The target is a putative endonuclease from Algoriphagus, or possibly one domain of it. Its binding site is a largely hydrophobic stretch of β-strand flanked by helices and loops.

Target sequence: MDEFVVYILFSPSTGKTYTGMTSDLITRFNFHNFKSTKGFTTRYRPWMVVFVEFFDSKKDALKREKELKSGKGRDWVKNYVLPNFH

Starting nanobody: QVQLVESGGGLVQTGGSLRLSCAASGRTSSILVVGWFRQAPGKEREFVSSIILKIGSTFYANSVKGRFTISRDNAKNTVYLQMNSLKAEDTAVYYCAAAVSRGVLLRVQGTYNYWGQGTQVTVSS

Computed backbone of the complex, before any changes:
Amino acid sequence: MDEFVVYILFSPSTGKTYTGMTSDLITRFNFHNFKSTKGFTTRYRPWMVVFVEFFDSKKDALKREKELKSGKGRDWVKNYVLPNFH
Amino acid sequence: QVQLVESGGGLVQTGGSLRLSCAASGRTSSILVVGWFRQAPGKEREFVSSIILKIGSTFYANSVKGRFTISRDNAKNTVYLQMNSLKAEDTAVYYCAAAVSRGVLLRVQGTYNYWGQGTQVTVSS
């Protein structure tokens, strides 16, 4: 069974979030938090994983990732995810 | 249905260690995430640690990071919380919780579907 994870990172110091999809969450989290030298996630370290969603197919995981990155998805993150963190 | 039973709580002095166990039974193949939460008297239940069972990814509250370690034994359907360097502020009832839903807010108690009865941990000076 293939395992794909859509995840949301939260930066406690800045309040920023990042949404991604991966088949290897540990490696990808370490990339964002320690290894990447460019891009959005390097600006707002440290990150913590606050949401995970599991999929059997890459197609469904990519679709969900795109939904969460859309305007409605960003509203969902703001209203559902972020109120649990201060 | 899933049943969770915590064990391993007790009285320990500051600086000491305890290992909590969370034994799962019933439809254990449905469990995606196990979390530990704790509740001190007069306080709200708070997140301690969680583990994604299939891939082994672990997450911790900042207050316990470096002192507590969550682990799993999938053959025994058991999750452990190793608690080292215990402090008075760690005194609480500790609950394990299981999430069977595809989407999980790892640090939020409401996302977990099944709960154990709790085990008391008391840290004295």

Residues are numbered sequentially along each chain, not by an antibody convention. Initially, binder CDR3 residues Arg102, Val104 and Leu106 form backbone hydrogen bonds with target strand residues Phe54, Val52 and Val50, while CDR1 and CDR2 cover nearby nonpolar side chains. All structures and binding changes are computed, not measured. Each trial is compared with the parent sequence, the best design up to that point.

The first trial changes Ile55 to Phe and Ser57 to Pro, and predicted affinity rises. In CDR2, Ile55 only grazes target Leu25, whereas the larger Phe lies against target Glu3 and Val5. Pro57 keeps serine's contact with target Ile26. Added packing or a stiffer loop may explain the gain, and both substitutions enter the parent sequence.

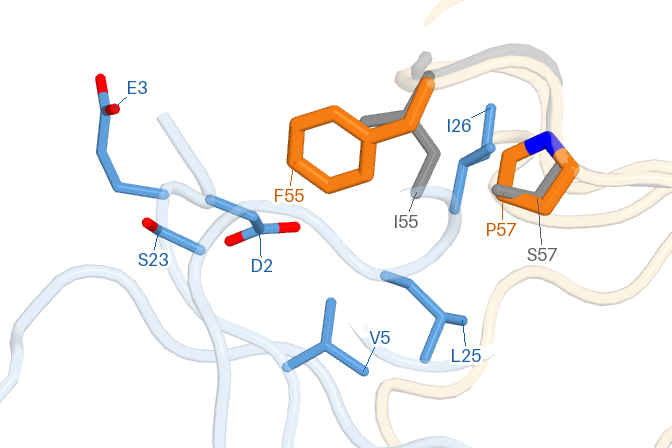
Ile55 to Phe and Ser57 to Pro, with old side chains gray, new ones orange, and target residues including Glu3, Val5, Leu25 and Ile26 blue. In every panel, a dashed line is a polar contact in that particular model; the description keeps to bonds found in a majority of the models.

For Val33 to Ile, Phe55 to Leu and Arg107 to Lys, the computed verdict is unfavorable. Ile33 in CDR1 still meets target Phe54, and Lys107 in CDR3 still meets target Met48 and Phe85. Leu55, however, only brushes target Glu3 and Val5, so looser packing may contribute.

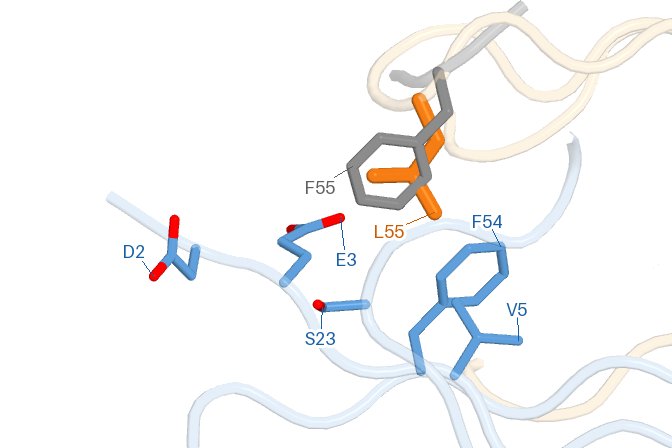
Phe55 to Leu near target Glu3, Val5 and Phe54.

The variant with Leu32 to Val, Val33 to Tyr and Ile52 to Leu is predicted to bind far less strongly. All three original side chains gather around target Phe54, and Ile52 also touches target Val52. Reshaping this cluster may spoil its fit, but the variant has no reliable pose to show how.

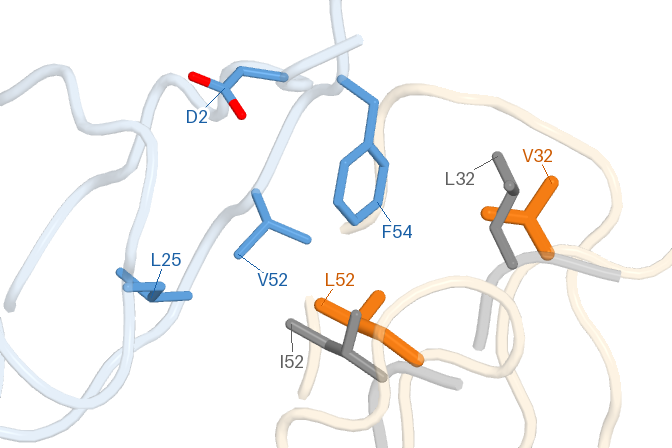
Ile52 to Leu and Leu32 to Val around target Val52 and Phe54.

Following Gly103 to Ala and Leu105 to Gly, modelled binding is reduced. The added methyl lets Ala103 rest against target Phe51 and Glu53, but Gly105 has no side chain to replace leucine's packing with target Phe51 and Val81. That hydrophobic loss in CDR3 probably outweighs the gain.

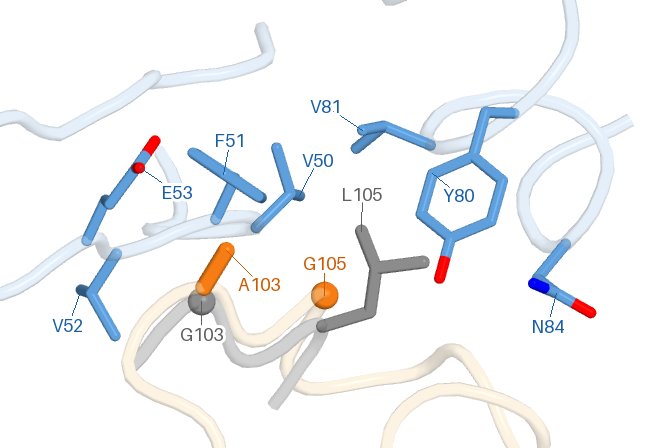
Leu105 to Gly and Gly103 to Ala beside target Phe51, Glu53 and Val81.

Combining Val104 to Pro, Leu105 to Val and Arg107 to Tyr greatly weakens predicted affinity. Pro104 touches target Val52 but, lacking an amide hydrogen, loses the backbone hydrogen bond to it. Val105 trades target Phe51 for Phe85, while Tyr107 keeps target Met48 and Phe85. Disrupted strand pairing is a plausible cause.

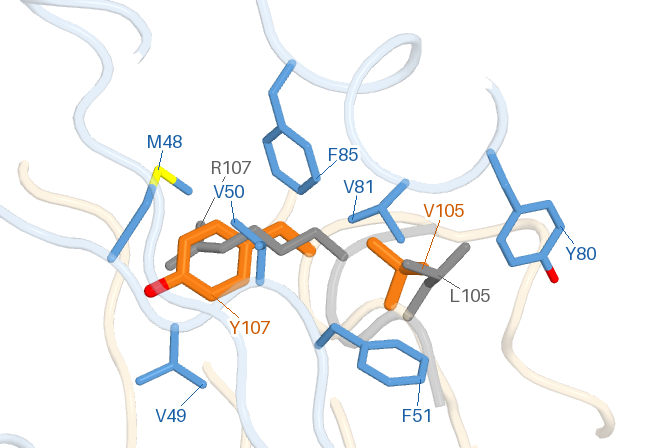
Arg107 to Tyr and Leu105 to Val among target Met48, Phe51, Val81 and Phe85.

With Leu32 to Met, Ile52 to Phe and Arg102 to Met, computed binding suffers severely. In the parent sequence all three positions engage target Phe54, the first two by packing and Arg102 through its backbone. The variant cannot be placed with confidence, so the cause is unresolved.

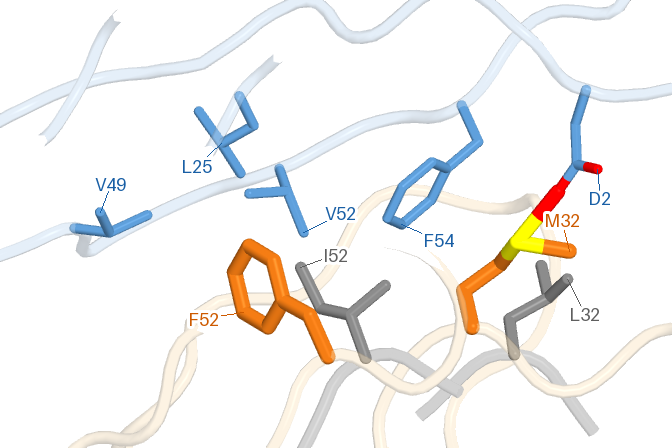
Ile52 to Phe and Leu32 to Met near target Leu25, Val52 and Phe54.

The next trial changes Val104 to Asn, Leu105 to Phe and Arg107 to His, and predicted affinity falls sharply. Asn104 retains the backbone bond to target Val52. Phe105 adds target Trp76 and Tyr80 to leucine's contacts, and His107 leaves target Met48 for Val50, Val81 and Asn84 while keeping Phe85. These broader contacts do not explain the decline.

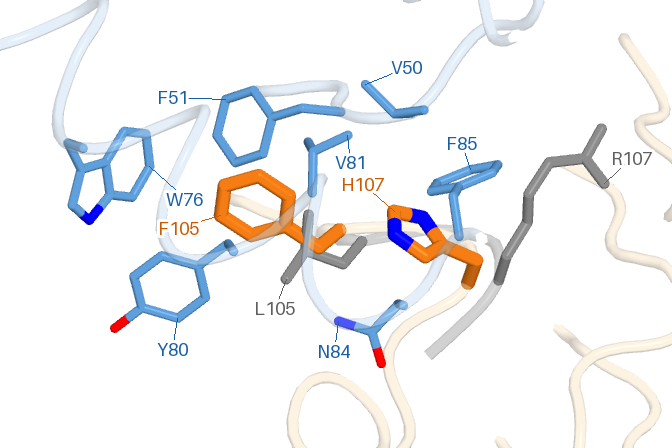
Leu105 to Phe and Arg107 to His among target Phe51, Trp76, Tyr80 and Phe85.

For Lys54 to Ser and Arg102 to Tyr, the prediction is strongly unfavorable. Lys54 only skims target Met1, whereas Arg102 pairs with the backbone of target Phe54. Losing the arginine seems the likelier cause, although no dependable pose is available to support this.

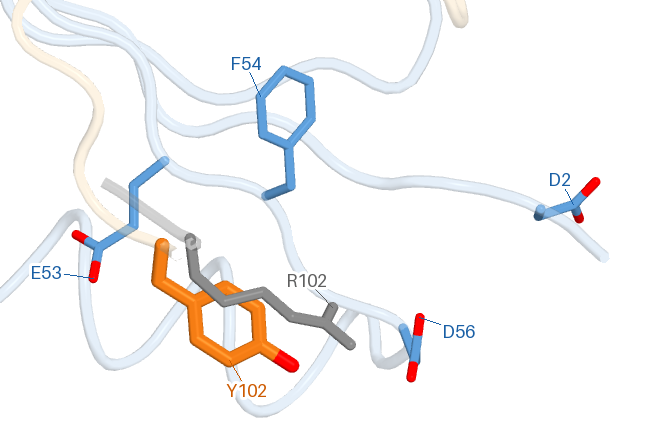
Arg102 to Tyr near target Asp2, Glu53, Phe54 and Asp56.

The variant with Lys54 to Asn and Leu106 to His is expected to bind less strongly. Asn54 stays peripheral. His106 gains a hydrogen bond to the backbone of target Val49, but loses leucine's backbone bond with target Val50 and its packing against target Val52. A polar ring may suit this valine-rich strand poorly.

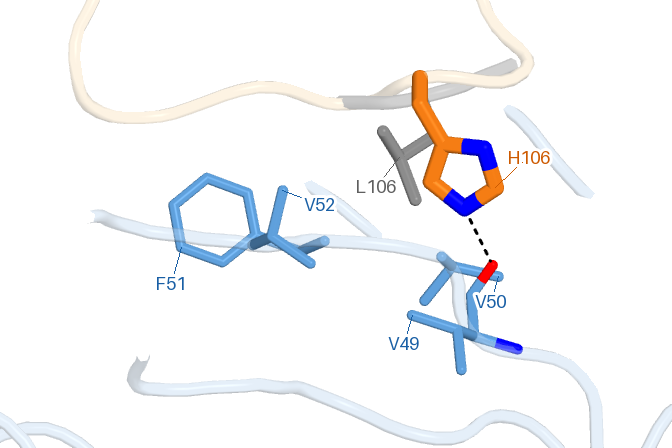
Leu106 to His along target Val49, Val50, Phe51 and Val52.

Following Phe59 to Leu and Arg102 to Val, modelled binding is greatly reduced. The substitutions remove an aromatic ring from target Val49 and a positive charge from the residue paired with target Phe54. Either could matter, and the variant's placement is too uncertain to separate them.

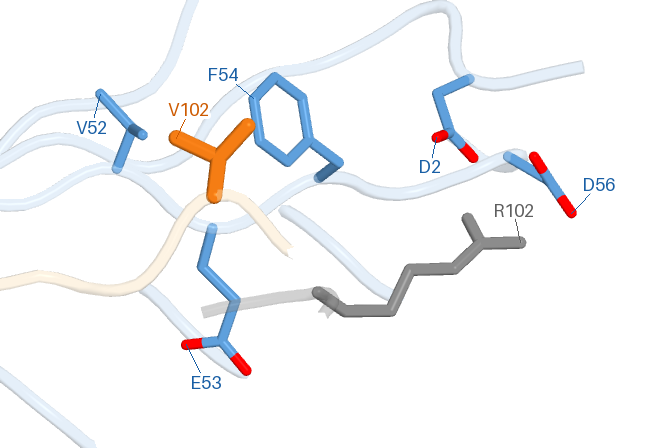
Arg102 to Val, overlaid on the parent's pose, near target Asp2, Glu53, Phe54 and Asp56.

Introducing Leu32 to Ile, Gly56 to Glu and Phe59 to Gly weakens predicted affinity. Ile32 keeps target Phe54, and Glu56, like glycine, hardly reaches target Ile26. Gly59 gives up target Val49, while binder Val33 and Leu106 lose target Phe54 and Val52, respectively. New contacts elsewhere apparently fail to offset this lost hydrophobic cover.

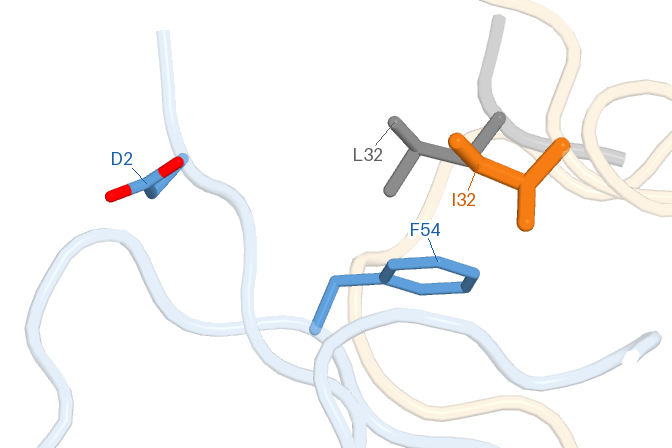
Leu32 to Ile beside target Asp2 and Phe54.

With Ile52 to Phe, Phe55 to Lys and Arg107 to Tyr, computed binding improves. Phe52 keeps target Val52 and Phe54 and adds Leu25; Tyr107 keeps target Met48 and Phe85 and adds Val50. Lys55 surrenders the packing against target Glu3 and Val5, but neighboring Lys54 gains a salt bridge to target Asp2. The rings plausibly fill the nonpolar surface better, and their earlier poor showings may reflect the substitutions that accompanied them. All three are carried forward.

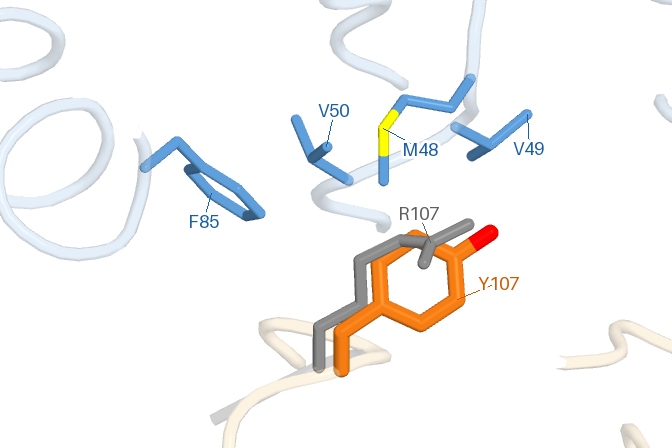
Arg107 to Tyr beside target Met48, Val49, Val50 and Phe85.

Another trial changes Leu32 to Lys and Pro57 to Ala, and predicted affinity rises. Lys32 still lies against target Phe54, presumably through its aliphatic stem, and Ala57 keeps target Ile26 but releases Leu25. Binder Lys54 and Lys55 gain hydrogen bonds to the target backbone at Met1 and Glu3, although salt bridges to target Asp2 and Asp56 are lost. Without proline, CDR2 may settle better against the target's N-terminus. Both substitutions join the parent sequence.

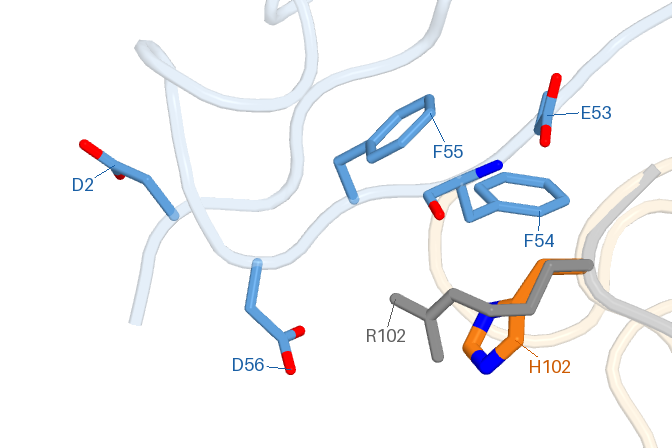
Arg102 to His near target Asp2, Glu53, Phe54 and Asp56.

That pair is tested only after an intervening trial of Phe52 to Trp, Arg102 to His and Val108 to Ser, whose computed verdict is strongly unfavorable against the parent sequence still carrying Leu32 and Pro57. Trp52 loses target Leu25 and Val52. His102 keeps its bonds to the backbone of target Phe54 but loses salt bridges to target Asp2 and Asp56, and Ser108 swaps packing for a hydrogen bond at target Asn84. Poorer fit and lost charge pairing may both contribute, and none of these three is retained.

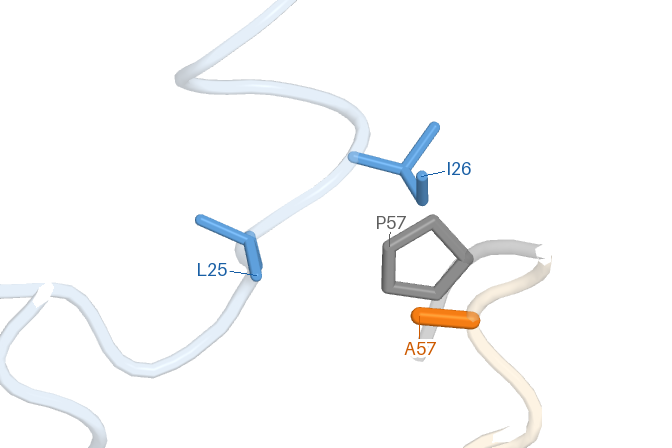
Pro57 to Ala beside target Leu25 and Ile26.

The variant with Tyr107 to Gln and Asn113 to Asp is predicted to bind about as strongly as the parent sequence carrying Lys32 and Ala57. Gln107 loses target Val50 but preserves packing with target Met48 and Phe85 and a hydrogen bond to the backbone of target Val49, suggesting that a ring is dispensable. Position 113 makes no lasting contact in either form. The parent sequence stands.

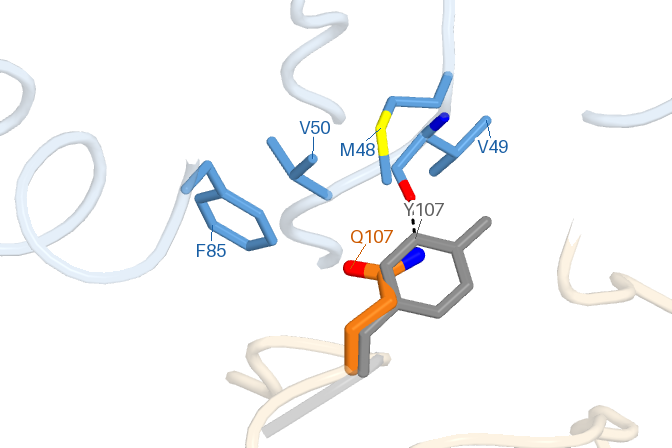
Tyr107 to Gln beside target Met48, Val49, Val50 and Phe85.

Following Phe52 to Trp and Leu105 to Trp, modelled binding is greatly reduced. Trp52 reaches target Val5 but again loses target Leu25 and Val52. Trp105 adds target Val50 and Trp76 to its neighbors, while binder Phe59 loses target Ile26. The bulky indoles may disturb the surrounding fit.

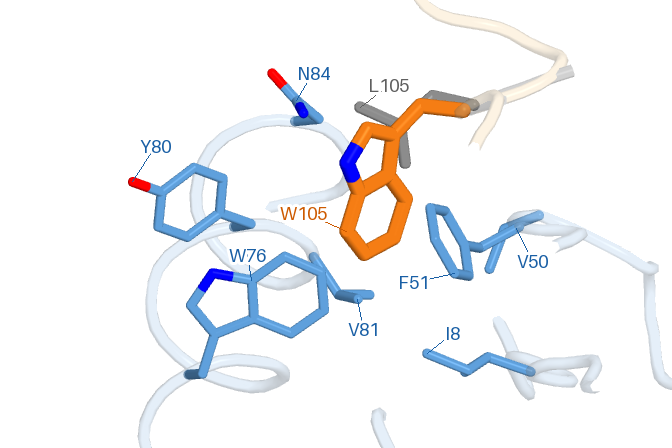
Leu105 to Trp among target Phe51, Trp76, Tyr80 and Val81.

The best design carries Leu32 to Lys, Ile52 to Phe, Ile55 to Lys, Ser57 to Ala and Arg107 to Tyr. Its interface is confidently modelled, and it is predicted to bind far better than the starting nanobody.

Final sequence: QVQLVESGGGLVQTGGSLRLSCAASGRTSSIKVVGWFRQAPGKEREFVSSIFLKKGATFYANSVKGRFTISRDNAKNTVYLQMNSLKAEDTAVYYCAAAVSRGVLLYVQGTYNYWGQGTQVTVSS

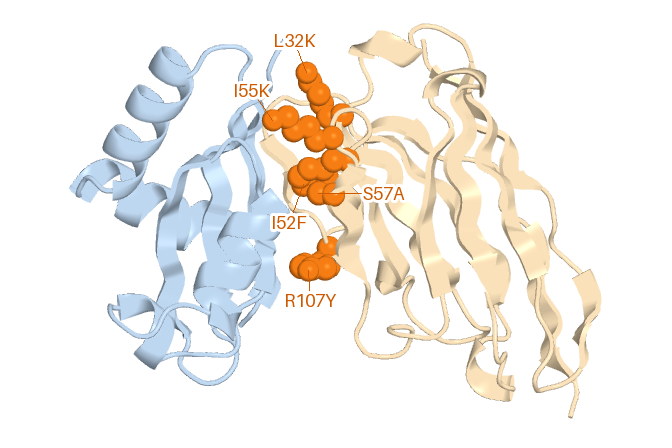
The final complex, with the target pale blue, the binder pale orange and side chains that differ from the start as orange spheres.

The predictions favor a binder whose CDR3 pairs with the target strand through the backbones of positions 102, 104 and 106. They favor Arg102 near the target's acidic residues, Leu105 against target Phe51, Tyr80 and Val81, and Leu106 on target Val49. Position 107 suits Tyr or Gln, which can both pack and hydrogen-bond. In CDR2, Phe52 and Phe59 cover the hydrophobic surface around target Leu25, Ala57 meets target Ile26, and Lys54 and Lys55 engage the target's acidic N-terminus. CDR1 positions 32 and 33 supply aliphatic contact with target Phe54.

Because substitutions are always combined, these preferences remain inferences. The predictions disfavor replacing Arg102, Leu105 or Phe59, interrupting the strand pairing with Pro104 or His106, and enlarging position 52 to Trp.